# Tuning a nanobody against an ArsR family regulator

The target is an ArsR family transcriptional regulator from Eubacteriales.

Target sequence: MPVFQPPGTINAQTHLPNEDLTLELADFYKVFGDCSRLRILFTLLDNELYVNEIAEILGMSQSAVSHQLRILRQHKLVKVKKEGKTSIYSLGDDHVYRILTQGLEHLSH

Starting nanobody, numbered sequentially along its chain: QVQLVESGGGLVQAGGSLRLSCAASGFTISTYNAHWYRQAPGKEREWVAAISRRGLITHYADSVKGRFTISRDNAKNTVYLQMNSLKPEDTAVYYCNVRRIDSSGDFEAYWGQGTQVTVSS

Modelled complex:
């Protein structure tokens, strides 16, 4: 009797992620499919920045940057550390860094 | 003891160049991203430039793009700001800032005491 893997795993015998994992992965990639969000993520490559610095780098309003950062944080693509009245942002983890740099590398072929 | 020390400021004619240095002692700068800020008399401190901890990514304020270059030499534990085509509007105290969020999630930041840059017309 075949044994189904729990959600979030890849069954080596079938070589496919289960449907719930596939849908979750699709939603994850959709967050990257926005130019403003990508531009913000690129400012955070190997950096920790305040909202006003991101805004100045990108020529965006601080409110527009904050809105996009909230979406990115909800999807764990960025993390925030509050220090008193200010908030500093960084990439969520090293996987986010690798996804961004691999995408750029692919497009440069 | 942990400190950042800026140097290389001074008086220069408009159109001239200066190179600022920011030397870290008591800690290793290579795991920090680095920034330059400046503050003119009576004005708020403003961000000028940033460089990533690996040195591969740089960002600049619009007011200095094409004229200033941030760089770092992690082996010398130092960050630099090359300032070319200086204008009287660049007159300010220049501050070095380094920061990171460490593996425990703790924010660390250090500031230098500043170096004066004066650009005469």
């Amino acid at each position: 009797m075949p044994v189904f893997q729990p959600p979030g795993t890849i069954n080596a015998q079938t070589h496919l992620p289960n449907e719930d994992l596939t849908l979750e992965l699709a939603d994850f990639y959709k967050v990257f499919g926005d130019c403003s969000r990508l531009r913000i993520l690129f400012t955070l490559l190997d950096n920790e920045l305040y909202v006003n610095e991101i805004a100045e780098i990108l020529g965006m309003s601080q409110s527009a940057v904050s809105h996009q950062l909230r979406i990115l944080r909800q999807h764990k693509l960025v993390k925030v550390k509050k220090e008193g009245k200010t908030s500093i942002y960084s990439l969520g983890d090293d996987h986010v860094y690798r996804i961004l740099t691999q995408g750029l590398e692919h497009l440069s072929h | 003891q942990v400190q950042l020390v800026e140097s290389g400021g001074g008086l220069v004619q408009a159109g001239g160049s200066l190179r600022l240095s920011c030397a870290a002692s008591g800690f290793t700068i290579s795991t920090y991203n680095a920034h330059w800020y400046r503050q003119a008399p009576g004005k708020e401190r403003e961000w000028v430039a940033a460089i990533s901890r690996r040195g591969l990514i740089t960002h600049y304020a619009d007011s200095v793009k094409g004229r200033f270059t941030i760089s770092r030499d992690n082996a010398k534990n130092t960050v630099y700001l090359q300032m070319n085509s200086l204008k009287p509007e660049d007159t300010a105290v220049y501050y070095c800032n380094v920061r990171r969020i460490d593996s425990s999630g703790d924010f660390e930041a250090y500031w230098g005491q500043g170096t004066q840059v004066t650009v005469s017309s």

Every structure and outcome here is computed, and none is measured.

## CDR3 and CDR2 at the target surface

Problem: What does A109R, in the binder's CDR3, do to the starting design?

Solution: Predicted affinity stays about level. A109 has no lasting contact, whereas arginine hydrogen-bonds to target Y50 and forms a salt bridge with target E83. The cost of shedding water may offset these bonds. The starting design remains the baseline, meaning the best design so far.

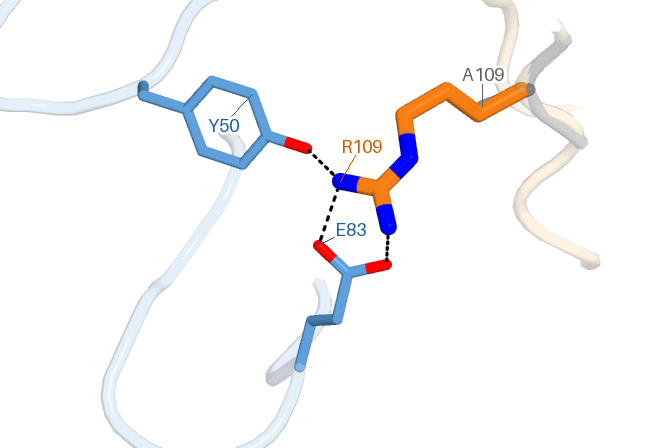
A109R beside target Y50 and E83, with the old side chain gray, the new one orange and target residues blue. Each close-up shows one of several predicted models, with close polar atoms joined by dashes; some don't hold up in repeat predictions, and the text doesn't count them.

Problem: How does G105I in CDR3 fare?

Solution: It is predicted to impair binding and is dropped. The glycine backbone hydrogen-bonds to target K81, while the mutant cannot be placed reliably. A branched side chain may restrict the loop shape that glycine allows.

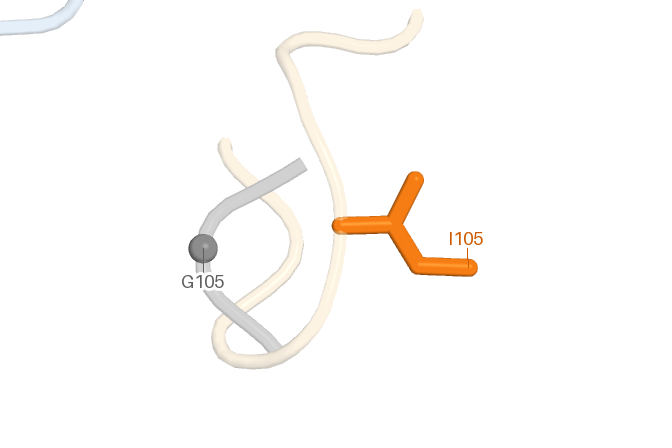
G105I, with the mutant laid onto the earlier design's pose.

Problem: What if changes in CDR2 and CDR3 are combined as R54Y/A109R?

Solution: Predicted affinity rises, and both changes enter the baseline. R109 again bonds to target Y50 and E83. Y54 gives up R54's bonds to target D46 and Y97, and binder R53 also lets go of D46. Meanwhile, binder N33 gains a hydrogen bond to the D46 backbone, and binder R99 settles against target E48. Since A109R alone is neutral, R54Y appears to matter, alone or through the pairing, perhaps by letting the loops resettle.

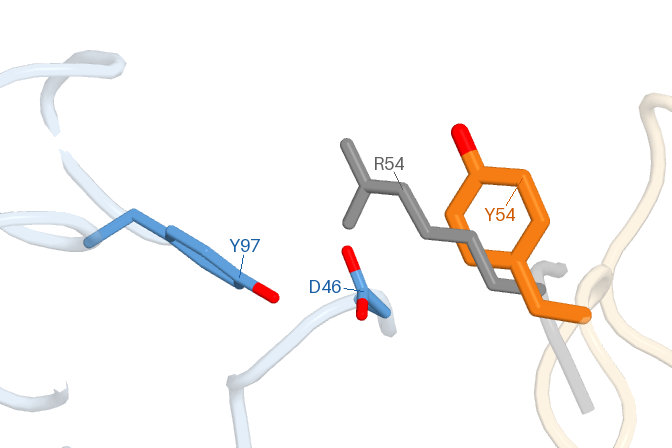
R54Y with target D46 and Y97.

Problem: What follows from I101W/R109E, both in CDR3?

Solution: The pair is predicted to destabilize the complex and is set aside. W101 exchanges isoleucine's contact with target E48 for target V80, K81 and I88. E109 keeps the hydrogen bond to target Y50 but loses the salt bridge to target E83. Either the added bulk or the reversed charge could be responsible.

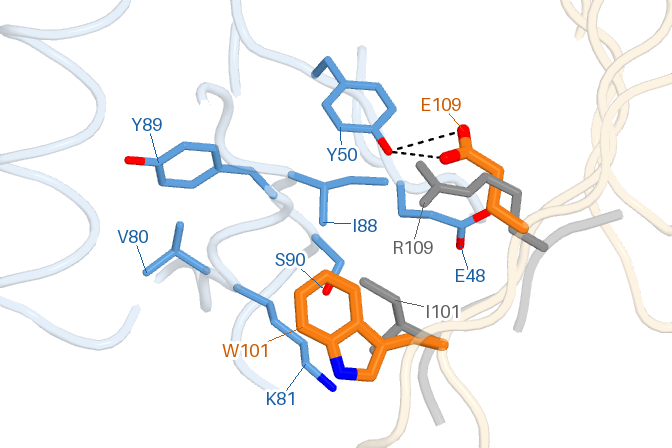
I101W/R109E among target E48, Y50, V80, K81 and I88.

Problem: How does I57D/S103T, spanning the binder's CDR2 and CDR3, compare?

Solution: This mutant is less likely to bind, by the model, so the baseline stands. Binder I57 rests against target L45, whereas aspartate brings a negative charge near target D46. The recently gained contacts of binder N33 and R99 disappear, although binder S52 gains a hydrogen bond to D46. Position 103 makes no steady contact either way, so repulsion is a plausible cause, though the changes are not tested separately.

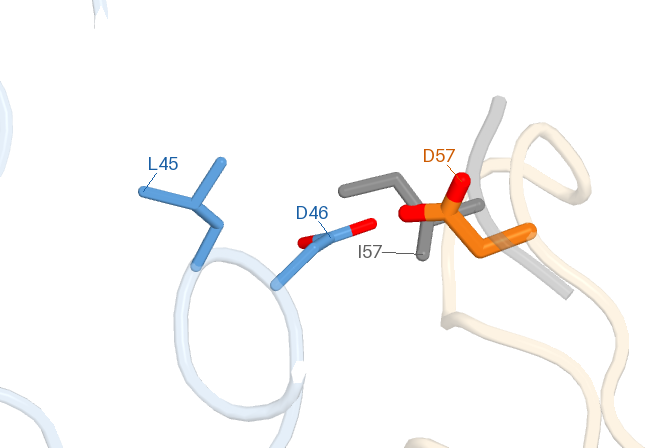
Binder I57D near target L45 and D46.

## CDR3 against the target's strands

Problem: What happens with F107R in CDR3?

Solution: Predicted affinity falls sharply, and phenylalanine stays. Its ring lies against target E83 and I88, while the arginine mutant has no dependable pose. Despite the nearby acid, this site seems to suit a flat, nonpolar ring more than a positive charge.

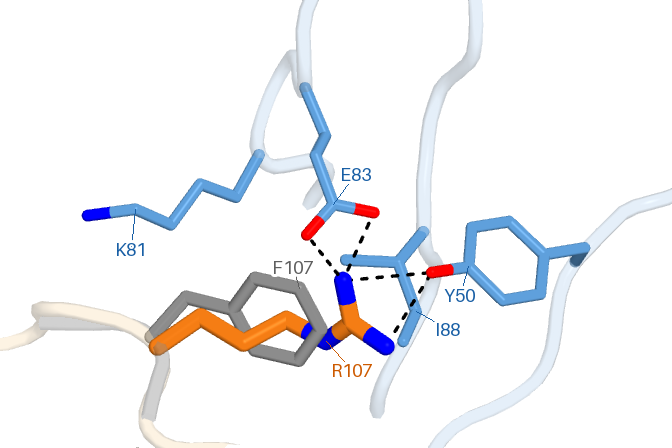
F107R with target Y50, K81, E83 and I88.

Problem: Does I101L in CDR3 alter the prediction?

Solution: Predicted binding is essentially unchanged, so the baseline keeps isoleucine. Leucine preserves the contact with target E48 and also reaches target K81. These similarly sized nonpolar residues appear interchangeable here.

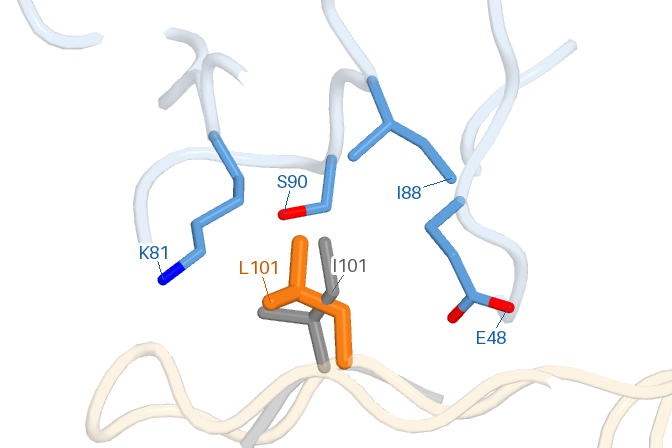
I101L with target E48, K81, I88 and S90.

## Around the target's D46–E48 loop and nearby strands

Problem: What is the effect of S52T in CDR2?

Solution: The change is predicted to improve binding and joins the baseline. Serine only grazes target D46, whereas threonine nestles against target N47. Its extra methyl group probably improves the fit, even though binder I57 loses touch with target L45.

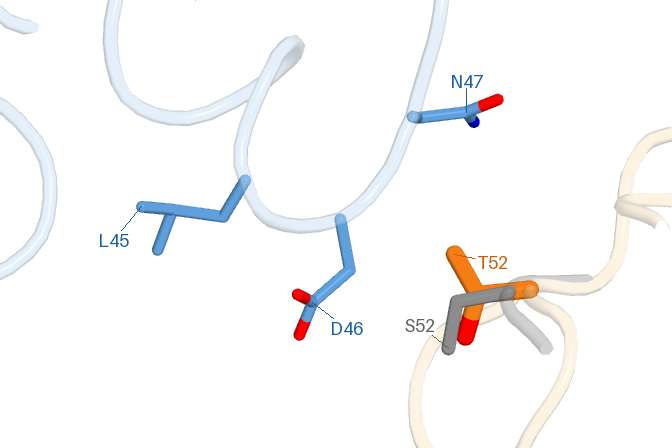
S52T beside target L45, D46 and N47.

Problem: How does the complex respond to N33W in CDR1?

Solution: The model finds this mutant much less likely to bind, and it is discarded. N33 touches target N47 and hydrogen-bonds to target N47, E48 and the D46 backbone. With tryptophan, no trustworthy arrangement emerges. The large ring probably cannot reproduce the small amide's polar network.

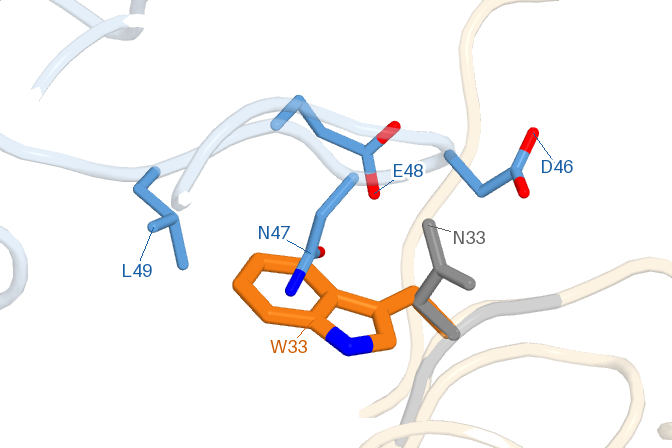
N33W laid onto the earlier pose, with target D46, N47, E48 and L49.

Problem: What about F107H in CDR3?

Solution: It is predicted to destabilize the complex severely and is not kept. F107 contacts target K81, E83 and I88 in this baseline. Histidine retains the latter two and adds a hydrogen bond to E83, but loses K81. The new bond apparently cannot replace a larger, less polar ring surface.

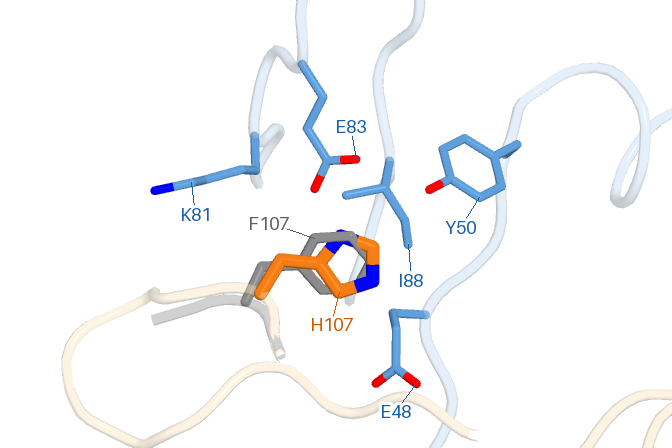
F107H with target K81, E83 and I88.

Problem: Where does R99M/I101L, within CDR3, lead?

Solution: Predicted affinity drops steeply, leaving the baseline in place. R99 forms a salt bridge with target E53, hydrogen-bonds to the target E48 backbone, and lies against target E48, Y50 and I88. The mutant's placement is uncertain. Because I101L alone is neutral on an earlier baseline, the likely cause is methionine, which lacks arginine's charge and side-chain hydrogen-bond donors.

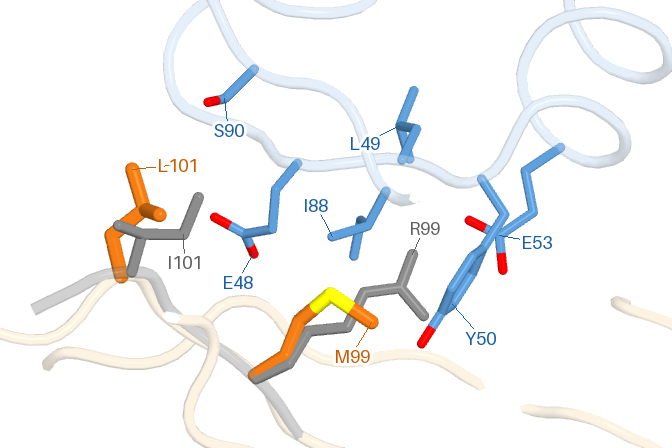
R99M/I101L laid onto the earlier pose, with target E48, Y50, E53 and I88.

Problem: What does R53I do in CDR2?

Solution: It makes little difference to predicted binding, and R53 is retained. Arginine's salt bridge to target E48 vanishes, and isoleucine finds no lasting partner. That bridge seems dispensable, perhaps because binder N33 and R99 also engage E48.

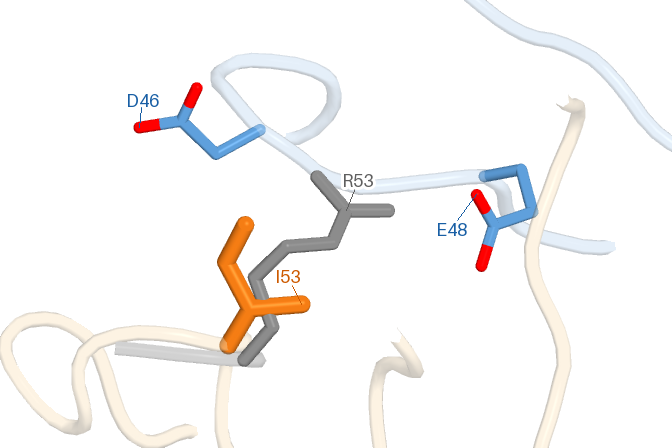
R53I with target D46 and E48.

Problem: How does N33H in CDR1 turn out?

Solution: It is predicted to impair binding greatly, so asparagine stays. The model cannot settle on a pose to replace N33's hydrogen-bonded fit against the target's D46–E48 loop. Together with N33W, this suggests that size and geometry matter here, since histidine can also form hydrogen bonds.

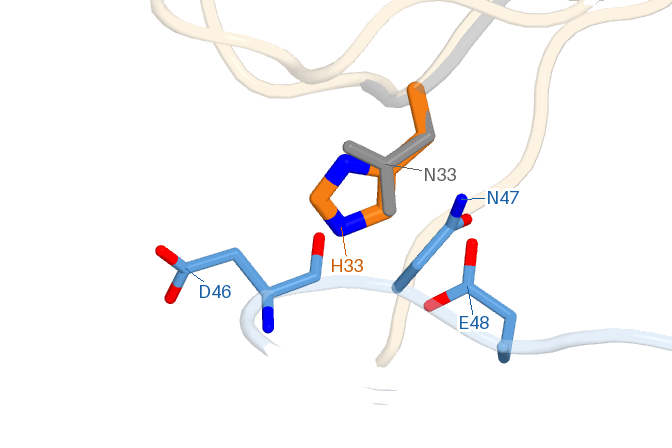
N33H laid onto the earlier pose, with target D46, N47 and E48.

Problem: What comes of G55N in CDR2?

Solution: The change is predicted to stabilize the complex and is carried forward. Glycine has no steady contact, but N55 touches target D46 and hydrogen-bonds to it through its own backbone. Binder T52 and the Y54 backbone gain hydrogen bonds to D46 too. Asparagine may favor a loop shape that cradles this aspartate.

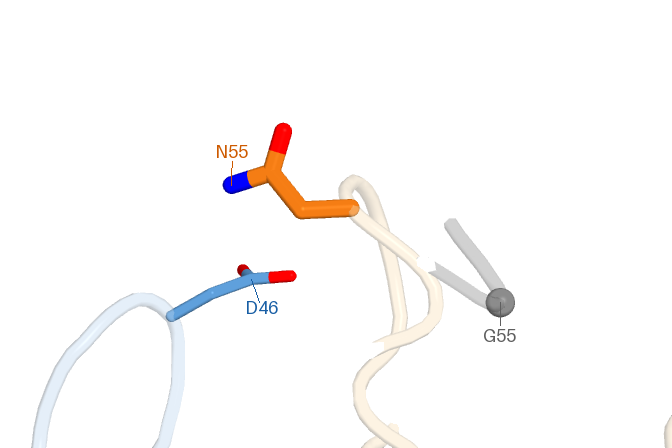
G55N at target D46, with the old binder laid onto the new pose.

Problem: How does F107T/R109G in CDR3 compare with this baseline?

Solution: By the model, binding becomes far less likely, and neither change is kept. T107 hydrogen-bonds to target E83 but gives up the ring's packing against target K81, E83 and I88. G109 loses the hydrogen bond to target Y50. Losing the ring fits the other F107 results, although this pair cannot separate the two effects.

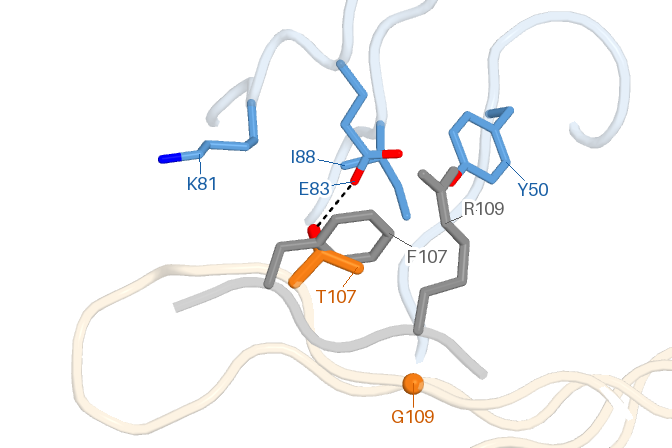
F107T/R109G with target Y50, K81, E83 and I88.

Problem: What results from T52R/I101K, across CDR2 and CDR3?

Solution: Predicted affinity falls a long way, and the baseline holds. R52 reaches the backbone of target F42, T43 and L45, but binder positions 52, 54 and 55 lose their hydrogen bonds to target D46. K101 leaves target E48 and bonds to target S90 and the L91 backbone, close to the like charge of target K79. Disruption around D46, repulsion or both may outweigh the new bonds.

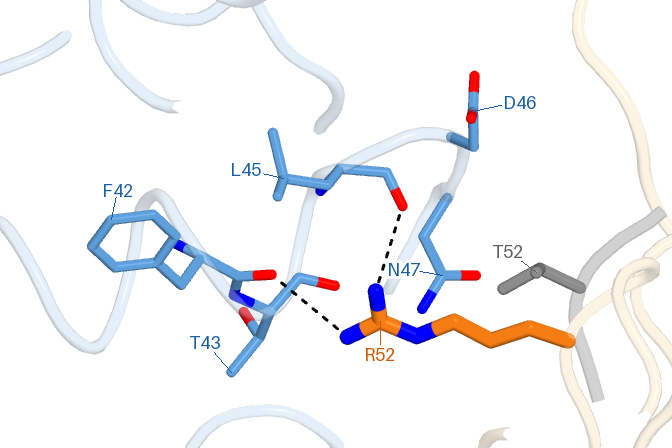
T52R with target F42, T43, L45, D46 and N47.

## The whole interface

The best design carries S52T/R54Y/G55N/A109R. It is predicted to bind far better than the starting nanobody, with a confidently modelled interface.

Final sequence: QVQLVESGGGLVQAGGSLRLSCAASGFTISTYNAHWYRQAPGKEREWVAAITRYNLITHYADSVKGRFTISRDNAKNTVYLQMNSLKPEDTAVYYCNVRRIDSSGDFERYWGQGTQVTVSS

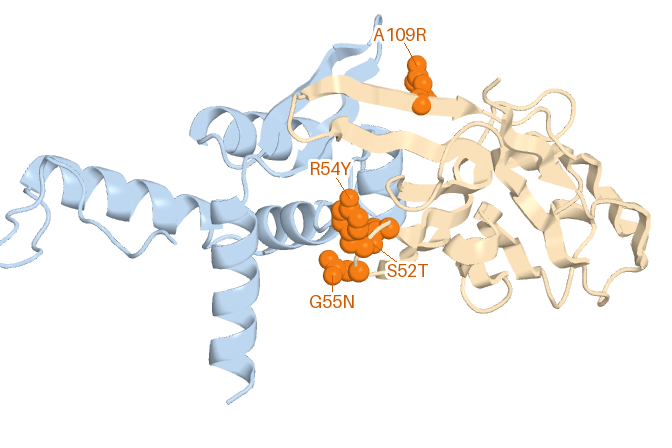
The final complex, with the target pale blue, the binder pale orange and side chains that differ from the start as orange spheres.

The predictions favor a binder that grips the target's D46–E48 loop with compact polar groups. That means asparagine at binder position 33, with T52, N55 and the Y54 backbone gathered around target D46. In CDR3, they favor arginine at 99 to reach target E48 and E53, phenylalanine at 107 to cover target K81, E83 and I88, and glycine at 105. Binder framework residues Y37, W47, A61 and D62, along with H59 in CDR2, meet the target's E53–I57 helix, but no mutant probes them.

Binder position 101 accepts isoleucine or leucine, and salt bridges from 53 and 109 appear to add little by themselves. The predictions argue against rings at 33 and polar replacements at 107. More tentatively, since the evidence comes from paired changes, they also disfavor charges at binder positions 57 and 101 that face like charges on the target.